# Minibinder design against guanylate kinase

The target is guanylate kinase from Chloroflexota.

Target sequence: MEIANLIQQKNNQPLVIILTGPSGVGKDAALNELKKLDRQWHFVVTTTTRSIRFNEIDGKDYMFVSPEEFQKTLEQNGFLEYAQVYDKWYGVPKNQVTEPISKGKDVILKVDVQGAATIKSLIPSAISIFMIPGSMSDLEHRLTSRMTESENQLNLRLEVAKTELEQINNFEYYIINSEDNLDGAVEQIDKIITVEKARLNRPPFTIH

Starting minibinder: MAEFIRRIKILFATGRFEESMRPLLDRIAREANEFFRSRGLPLIKSSSFQDVRRGFRNEDLYIDFLEFLRNK

The predicted pose of the binder on its target:
């Protein structure tokens, strides 16, 4: 095998990226900025049984399916993770990872802190990135600005977010997401992906 | 109650269940089903850690549950 072919094979090893962080850290804003880059990245689309809203696009915001379709996929073990929210179901389809990987695309999966451990156990080769705010006061400000919640609920959200931040050492990387510098957060993620593709002994992609 | 809520937050944030935590998890499942019943929501079918955690993956519902406990 020529060295040029080996280098090309190493450069075409697609990655699975788990992007997580506490509520209020701005995961959706960072994800939207990542989508603007001209990269071969697939952003995982969650499947849901709730009805599409007027400003949503099927296949982009969610994969909107019937409860019967959801149940069929669930019985076939077709979700990495799933949850029930009131009477509606949400699930992260395995094919949203396996299909883009087979096409040589990196996969970016946004998940909350509770779900990150589950995904990592199913995809051990996944690279876990923990997003933190630029400062604790920024996090508190974002949570306070929701305006529709009681003081008690706001305090509980702060308590939960602080407990989730304490889990940072369970992750492989952290990045800082400052609202005034979303380009910086994108650059940090792009750099992690570049460095990980240069590793000589990466475990192969598997999904359990 | 404050200690119970603190232990819930740690268990859910870590995602690490050990069998020595069984009494904690059983209590969480009982309180969760009281909460779900009061809201007319589907009950958790088992007290396995995954089923209990899955019932609270939505953060708004989870915060409502913690508030329910704090107000008991």

All structures here are computed, so every effect on binding is a prediction rather than a measurement.

## Contacts along binder helices 1, 3 and 4

The starting minibinder serves as the first template. R54L, in helix 3, lowers predicted affinity. The arginine lies against target Y82 and A83 and hydrogen-bonds to the Y82 backbone. Leucine keeps the packing but has no side-chain donor, so the missing hydrogen bond probably explains the loss.

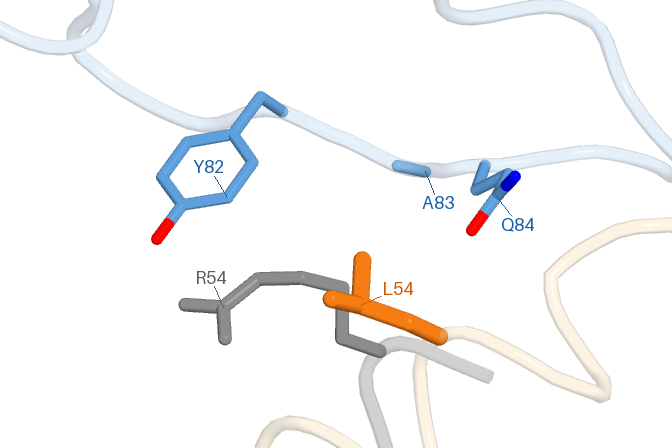
R54L beside target Y82, A83 and Q84, with the old side chain in gray, the new one in orange and target residues in blue. Throughout, dashed lines are the polar contacts of just the one model drawn; a bond that most other predictions lack is treated as absent in the text.

With L66E, in helix 4, the modelled interface deteriorates sharply. Binder L66 rests against target L156 in the template, whereas the mutant cannot be placed reliably on the target. A charged group is likely a poor partner for that hydrophobic side chain.

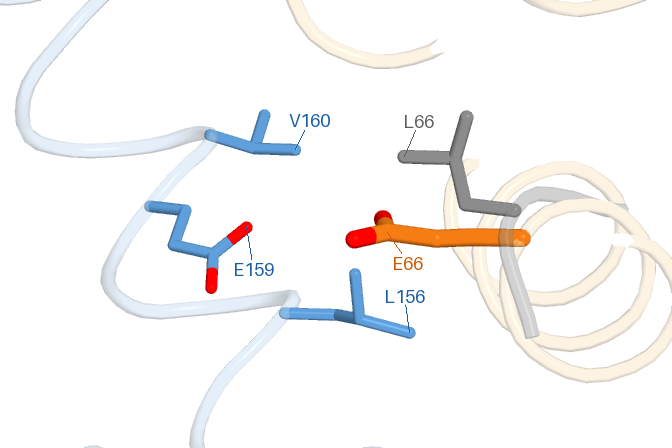
L66E overlaid on the template's pose, with target L156, E159 and V160.

A13L+R53N+E59T has a strongly negative predicted effect. In the template, A13 in helix 1 fits against target T163, E164 and Q167, and R53 in helix 3 hydrogen-bonds to target T118 and the Q114 backbone. E59 in helix 4 makes a hydrogen bond to target S23 and a salt bridge to R157. The design yields no dependable complex, and the damage cannot be assigned to any one mutation.

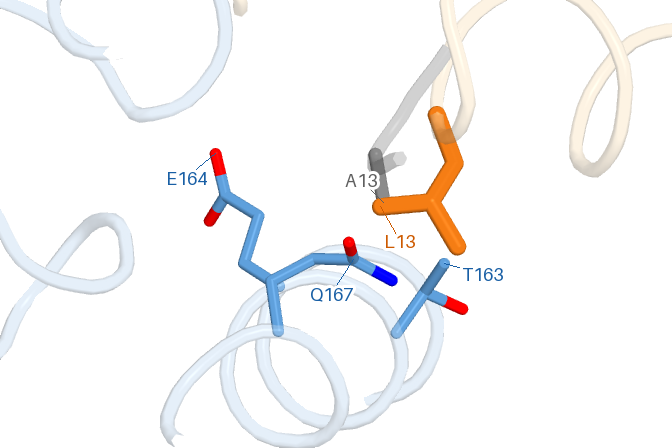
A13L with target T163, E164 and Q167.

L66D makes the modelled interaction much weaker. The binding mode becomes uncertain, as it does with glutamate. Both acids fare badly despite their different lengths, which suggests that target L156 needs a nonpolar neighbor here.

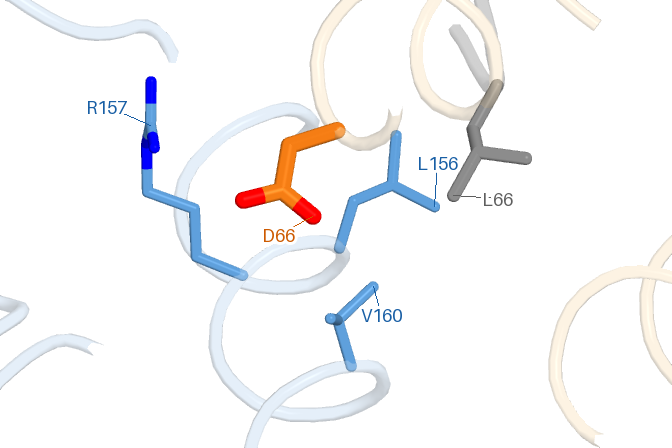
L66D superimposed on the template's pose, with target L156, R157 and V160.

For E67Q, in helix 4, predicted affinity is lower. The glutamate touches target Q153 and L156 and hydrogen-bonds to Q153, while glutamine retains only the L156 contact. The carboxylate may be the better acceptor for the target's amide. New contacts from binder R53 and R57 to target Q114 do not make up the difference.

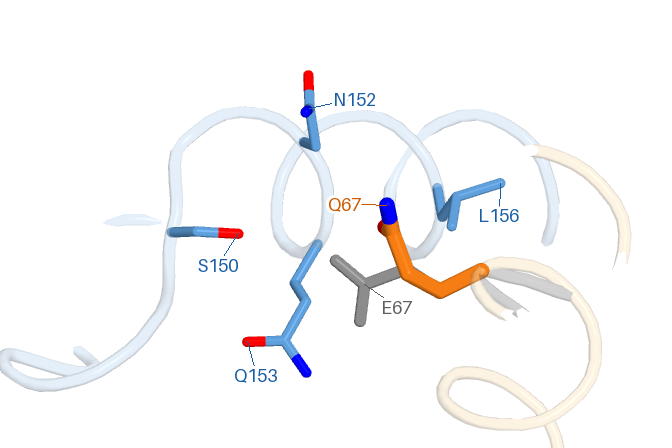
E67Q near target S150, N152, Q153 and L156.

A13H causes the modelled interface to deteriorate badly. Alanine sits close against target T163, E164 and Q167, and with histidine no trustworthy arrangement emerges. There may be room for only a small side chain, a reading that also fits the combined design containing A13L.

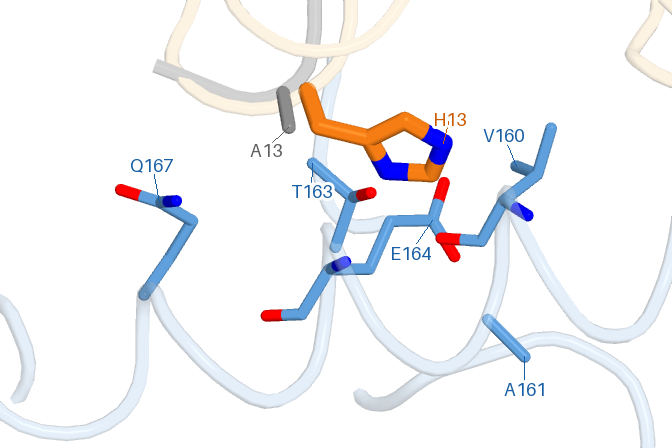
A13H laid over the template's pose, with target residues including T163, E164 and Q167.

Predicted affinity is far lower with I63H, in helix 4. The isoleucine nestles among target Q153, L156, R157 and V160, but the histidine design has no well-defined placement. A flat, polar ring is probably a poor substitute for a branched hydrocarbon on this surface.

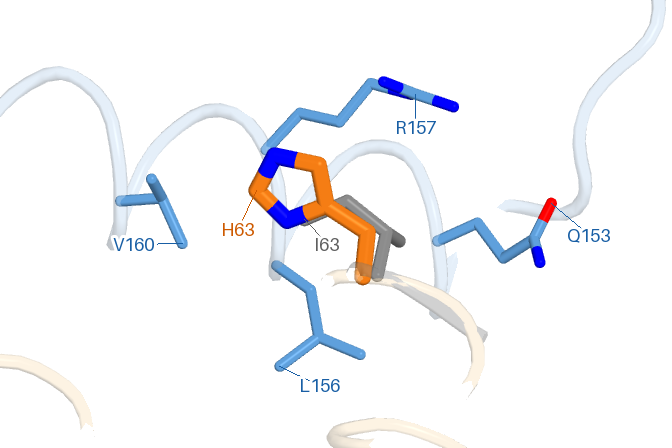
I63H in the template's pose, among target Q153, L156, R157 and V160.

## Binder position 57, helix 1 and the adjoining loop

The predicted effect of R57N, in helix 3, is strongly negative. The arginine forms salt bridges with target E81 and D112 and leans on A83. Asparagine is shorter and neutral, so it presumably cannot span these acids, although the mutant complex is too uncertain to show its contacts.

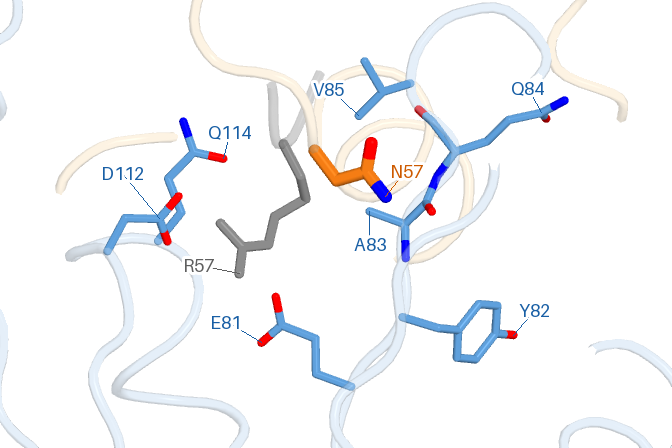
R57N overlaid on the template's pose, with target residues including E81, A83 and D112.

With R16E, in the loop after helix 1, the modelled interaction gets weaker. The arginine only grazes target N170, and glutamate finds no lasting partner. Elsewhere, binder R57 gains contact with target Q114, but binder K9, A13 and R53 lose contacts with target T163, Q167 and the Q114 backbone, respectively. The cost may therefore be indirect.

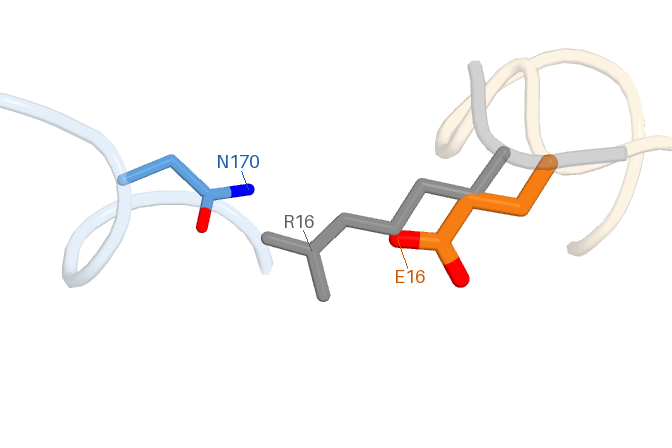
R16E with target N170.

R57K leaves predicted affinity much lower. Lysine preserves the positive charge, yet no reliable binding mode results. Charge alone seems insufficient: bridging target E81 and D112 may depend on arginine's reach and its broad guanidinium group.

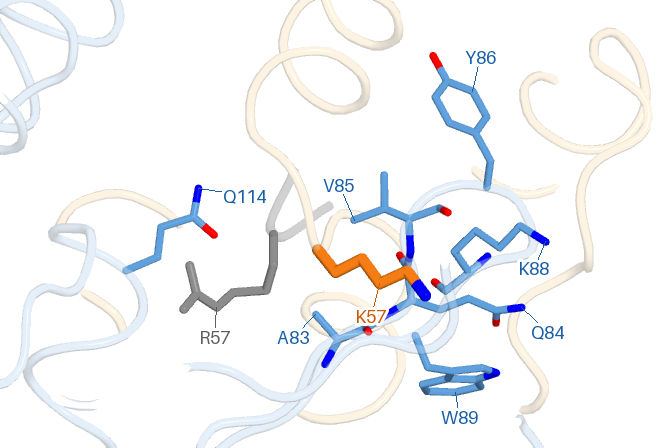
R57K placed in the template's pose, with target residues including A83, Q84, V85 and Q114.

With K9I, in helix 1, the modelled interface improves. Isoleucine gives up lysine's salt bridge to target E159 but still lies against E159, V160 and T163. A compact hydrophobic group may suit this patch better than a flexible, charged one. Binder R70 also gains a hydrogen bond to target N152, while binder A13, I63 and E67 each shed some packing. The K9I design becomes the template.

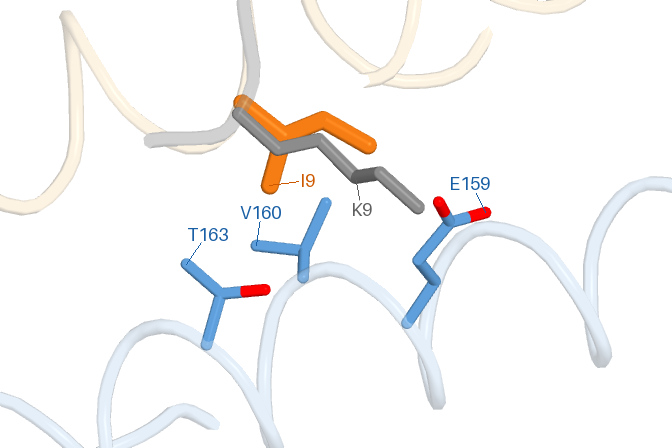
K9I against target E159, V160 and T163.

On this template, R57A has a negative predicted effect. The salt bridges to target E81 and D112 disappear, and alanine only brushes A83, again pointing to a need for arginine. The drop is smaller than with asparagine or lysine, but the template differs, so the substitutions are not directly comparable.

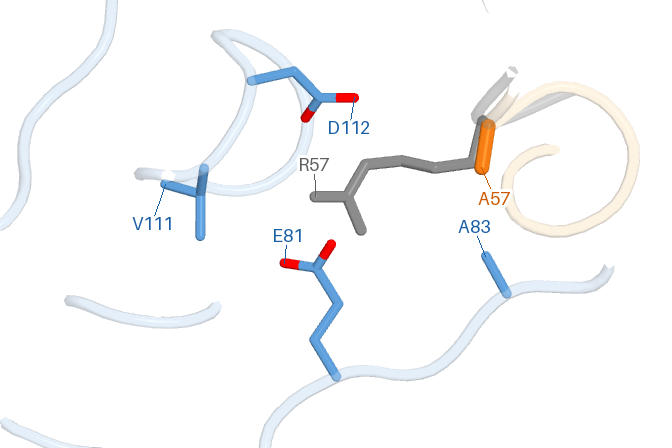
R57A with target E81, A83, V111 and D112.

## The target Y86 loop and binder position 50

L61F, in helix 4, makes the modelled interaction weaker. Leucine rests on target Y86, whereas phenylalanine holds no consistent contact and the binder shifts. Binder P42 replaces L41 against Y86, and binder R54 loses its packing and backbone hydrogen bond with target Y82. A new hydrogen bond from binder D51 to the target Q84 backbone and a salt bridge from binder R53 to target D112 apparently fail to compensate.

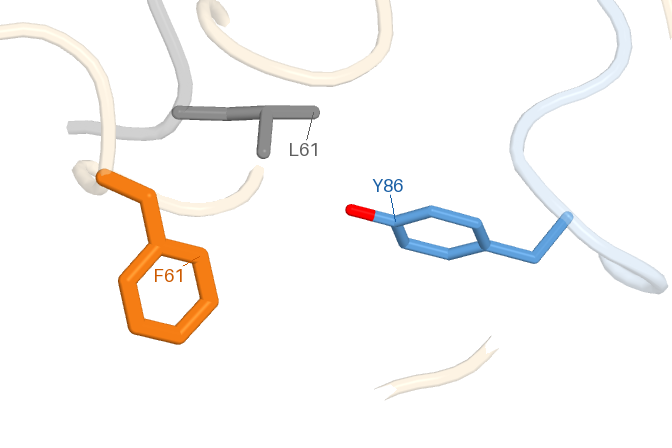
L61F with target Y86.

Predicted affinity is far lower for L61Q. Glutamine trades leucine's packing against target Y86 for a hydrogen bond to it. Again binder P42 takes over from L41, and binder R54 lets go of target Y82. Binder Q50 now bonds to the Y82 backbone, and binder R53 pairs with target D112. These new polar contacts seem to be worth less than the arrangement they replace.

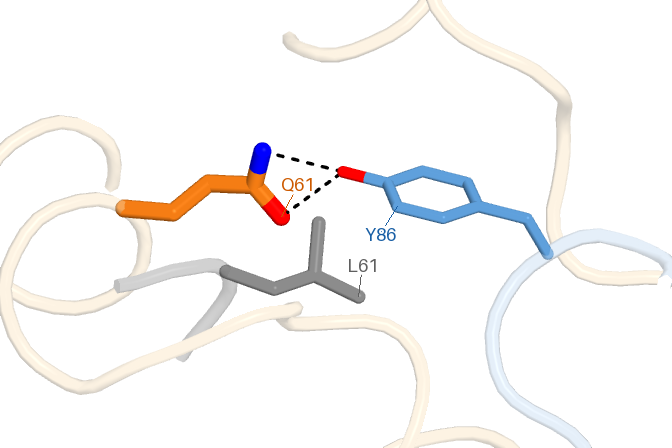
L61Q with target Y86.

Q50E, in helix 3, gives higher predicted affinity. Neither glutamine nor glutamate makes a persistent contact with the target, so the contacts do not explain the gain. The mutation is kept, and the template is now K9I+Q50E.

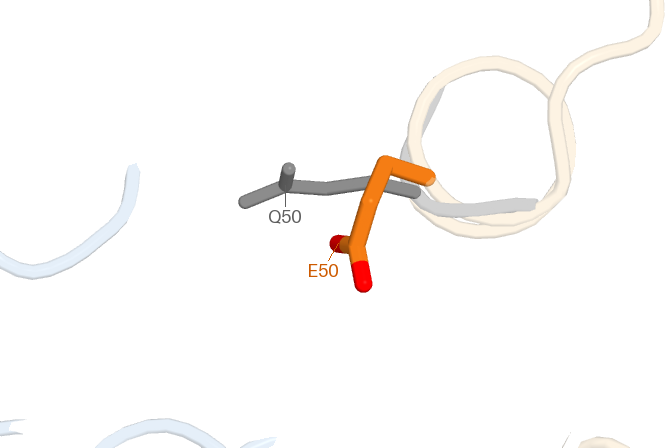
Q50E, with no target residue near enough to be drawn.

When L61F is made on this template, the predicted effect is negative. Here leucine only skims target Y86, and phenylalanine packs against it. The contacts offer no clear reason for the loss, but they show that fuller contact need not make a better design.

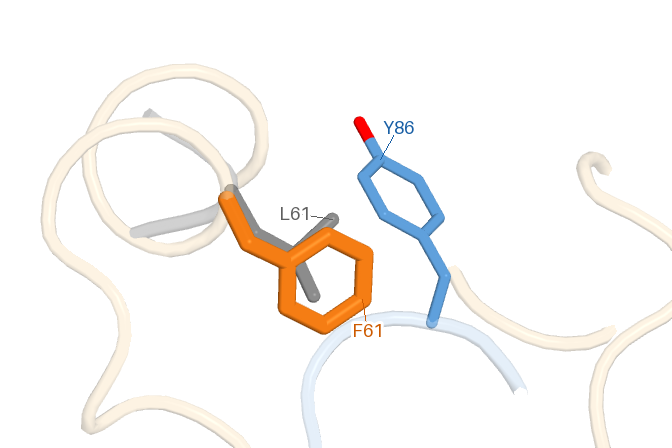
L61F beside target Y86.

## Polar positions on binder helices 1 and 4

The modelled interface improves with T14S+E59R+R70K. In helix 4, E59R exchanges a hydrogen bond to target S23 and a salt bridge to R157 for a salt bridge to target E164, so either charge can find a partner from this position. R70K gives up packing against target L156, the salt bridge to E159 and the hydrogen bond to N152, keeping only a faint touch on N152.

In helix 1, S14 grazes target Q167 as threonine does, and also brushes A117. Elsewhere, binder R16 settles against target A117, and binder E67 loses a hydrogen bond to target N152. The new salt bridge may contribute, but none of the mutations is tested alone, so none can take the credit. All three join the template.

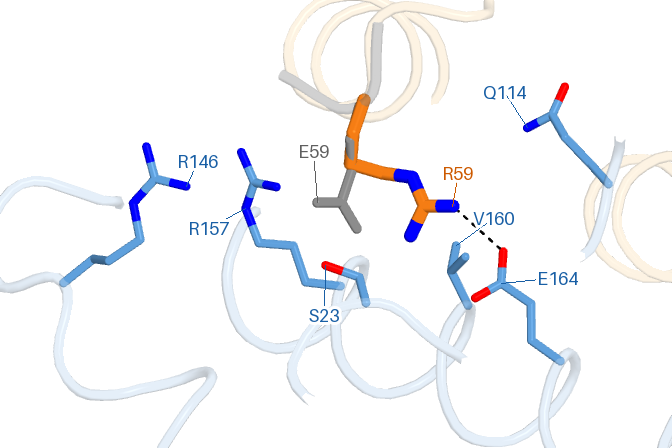
E59R with target residues including S23, R157 and E164.

E67R makes the modelled interaction weaker. In this template the glutamate hydrogen-bonds to target S150 and Q153. Arginine keeps only the packing against Q153, and binder D64 loses its own hydrogen bond to that residue. Together with E67Q, this suggests that the site prefers a carboxylate acceptor.

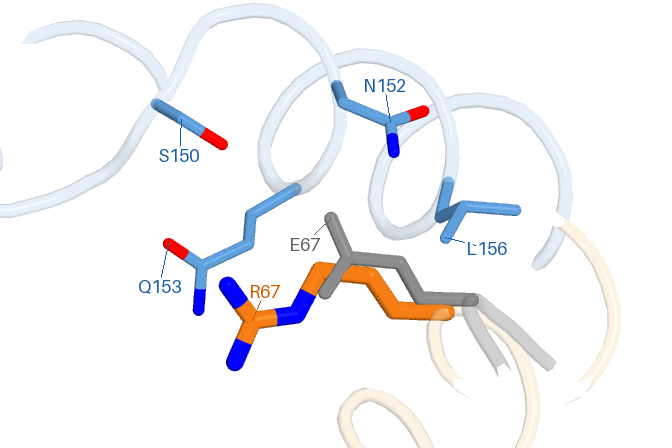
E67R near target S150, N152, Q153 and L156.

## The whole interface

The best design is K9I+T14S+Q50E+E59R+R70K. Its predicted affinity is much higher than that of the starting minibinder, and its interface is modelled with confidence.

Final sequence: MAEFIRRIIILFASGRFEESMRPLLDRIAREANEFFRSRGLPLIKSSSFEDVRRGFRNRDLYIDFLEFLKNK

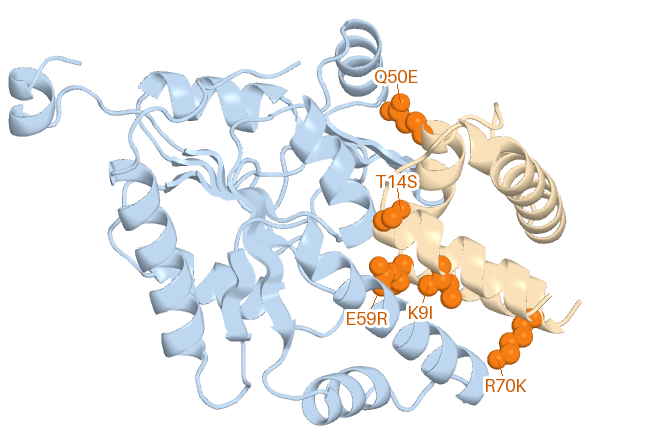
The final complex, with the target in pale blue, the binder in pale orange and side chains that differ from the start as orange spheres.

The predictions favor nonpolar side chains along the target helix that runs through L156, V160 and T163. In the binder, these are isoleucine at 9 and 63, leucine at 66 and a small alanine at 13. Binder Y62 also lies against target V160, though its importance is untested.

Around this strip, the models favor specific polar partners. Binder helix 3 does best with arginine at 57, bridging target E81 and D112, and at 54, bonding to target Y82. Binder R53 reaches target Q114 and T118 but is never varied alone. On helix 4, glutamate is preferred at 67, facing target S150 and Q153. The untested binder acids D60 and D64 engage the target R146/R157 pair and Q153, respectively. Binder E50 helps for no evident structural reason, and S14, R59 and K70 are supported only as a set.

The predictions argue against acids at binder positions 16 and 66, bulk at 13, histidine at 63, and phenylalanine or glutamine in place of L61. They also disfavor every tested replacement of R54, R57 and E67, including those as conservative as R57K and E67Q.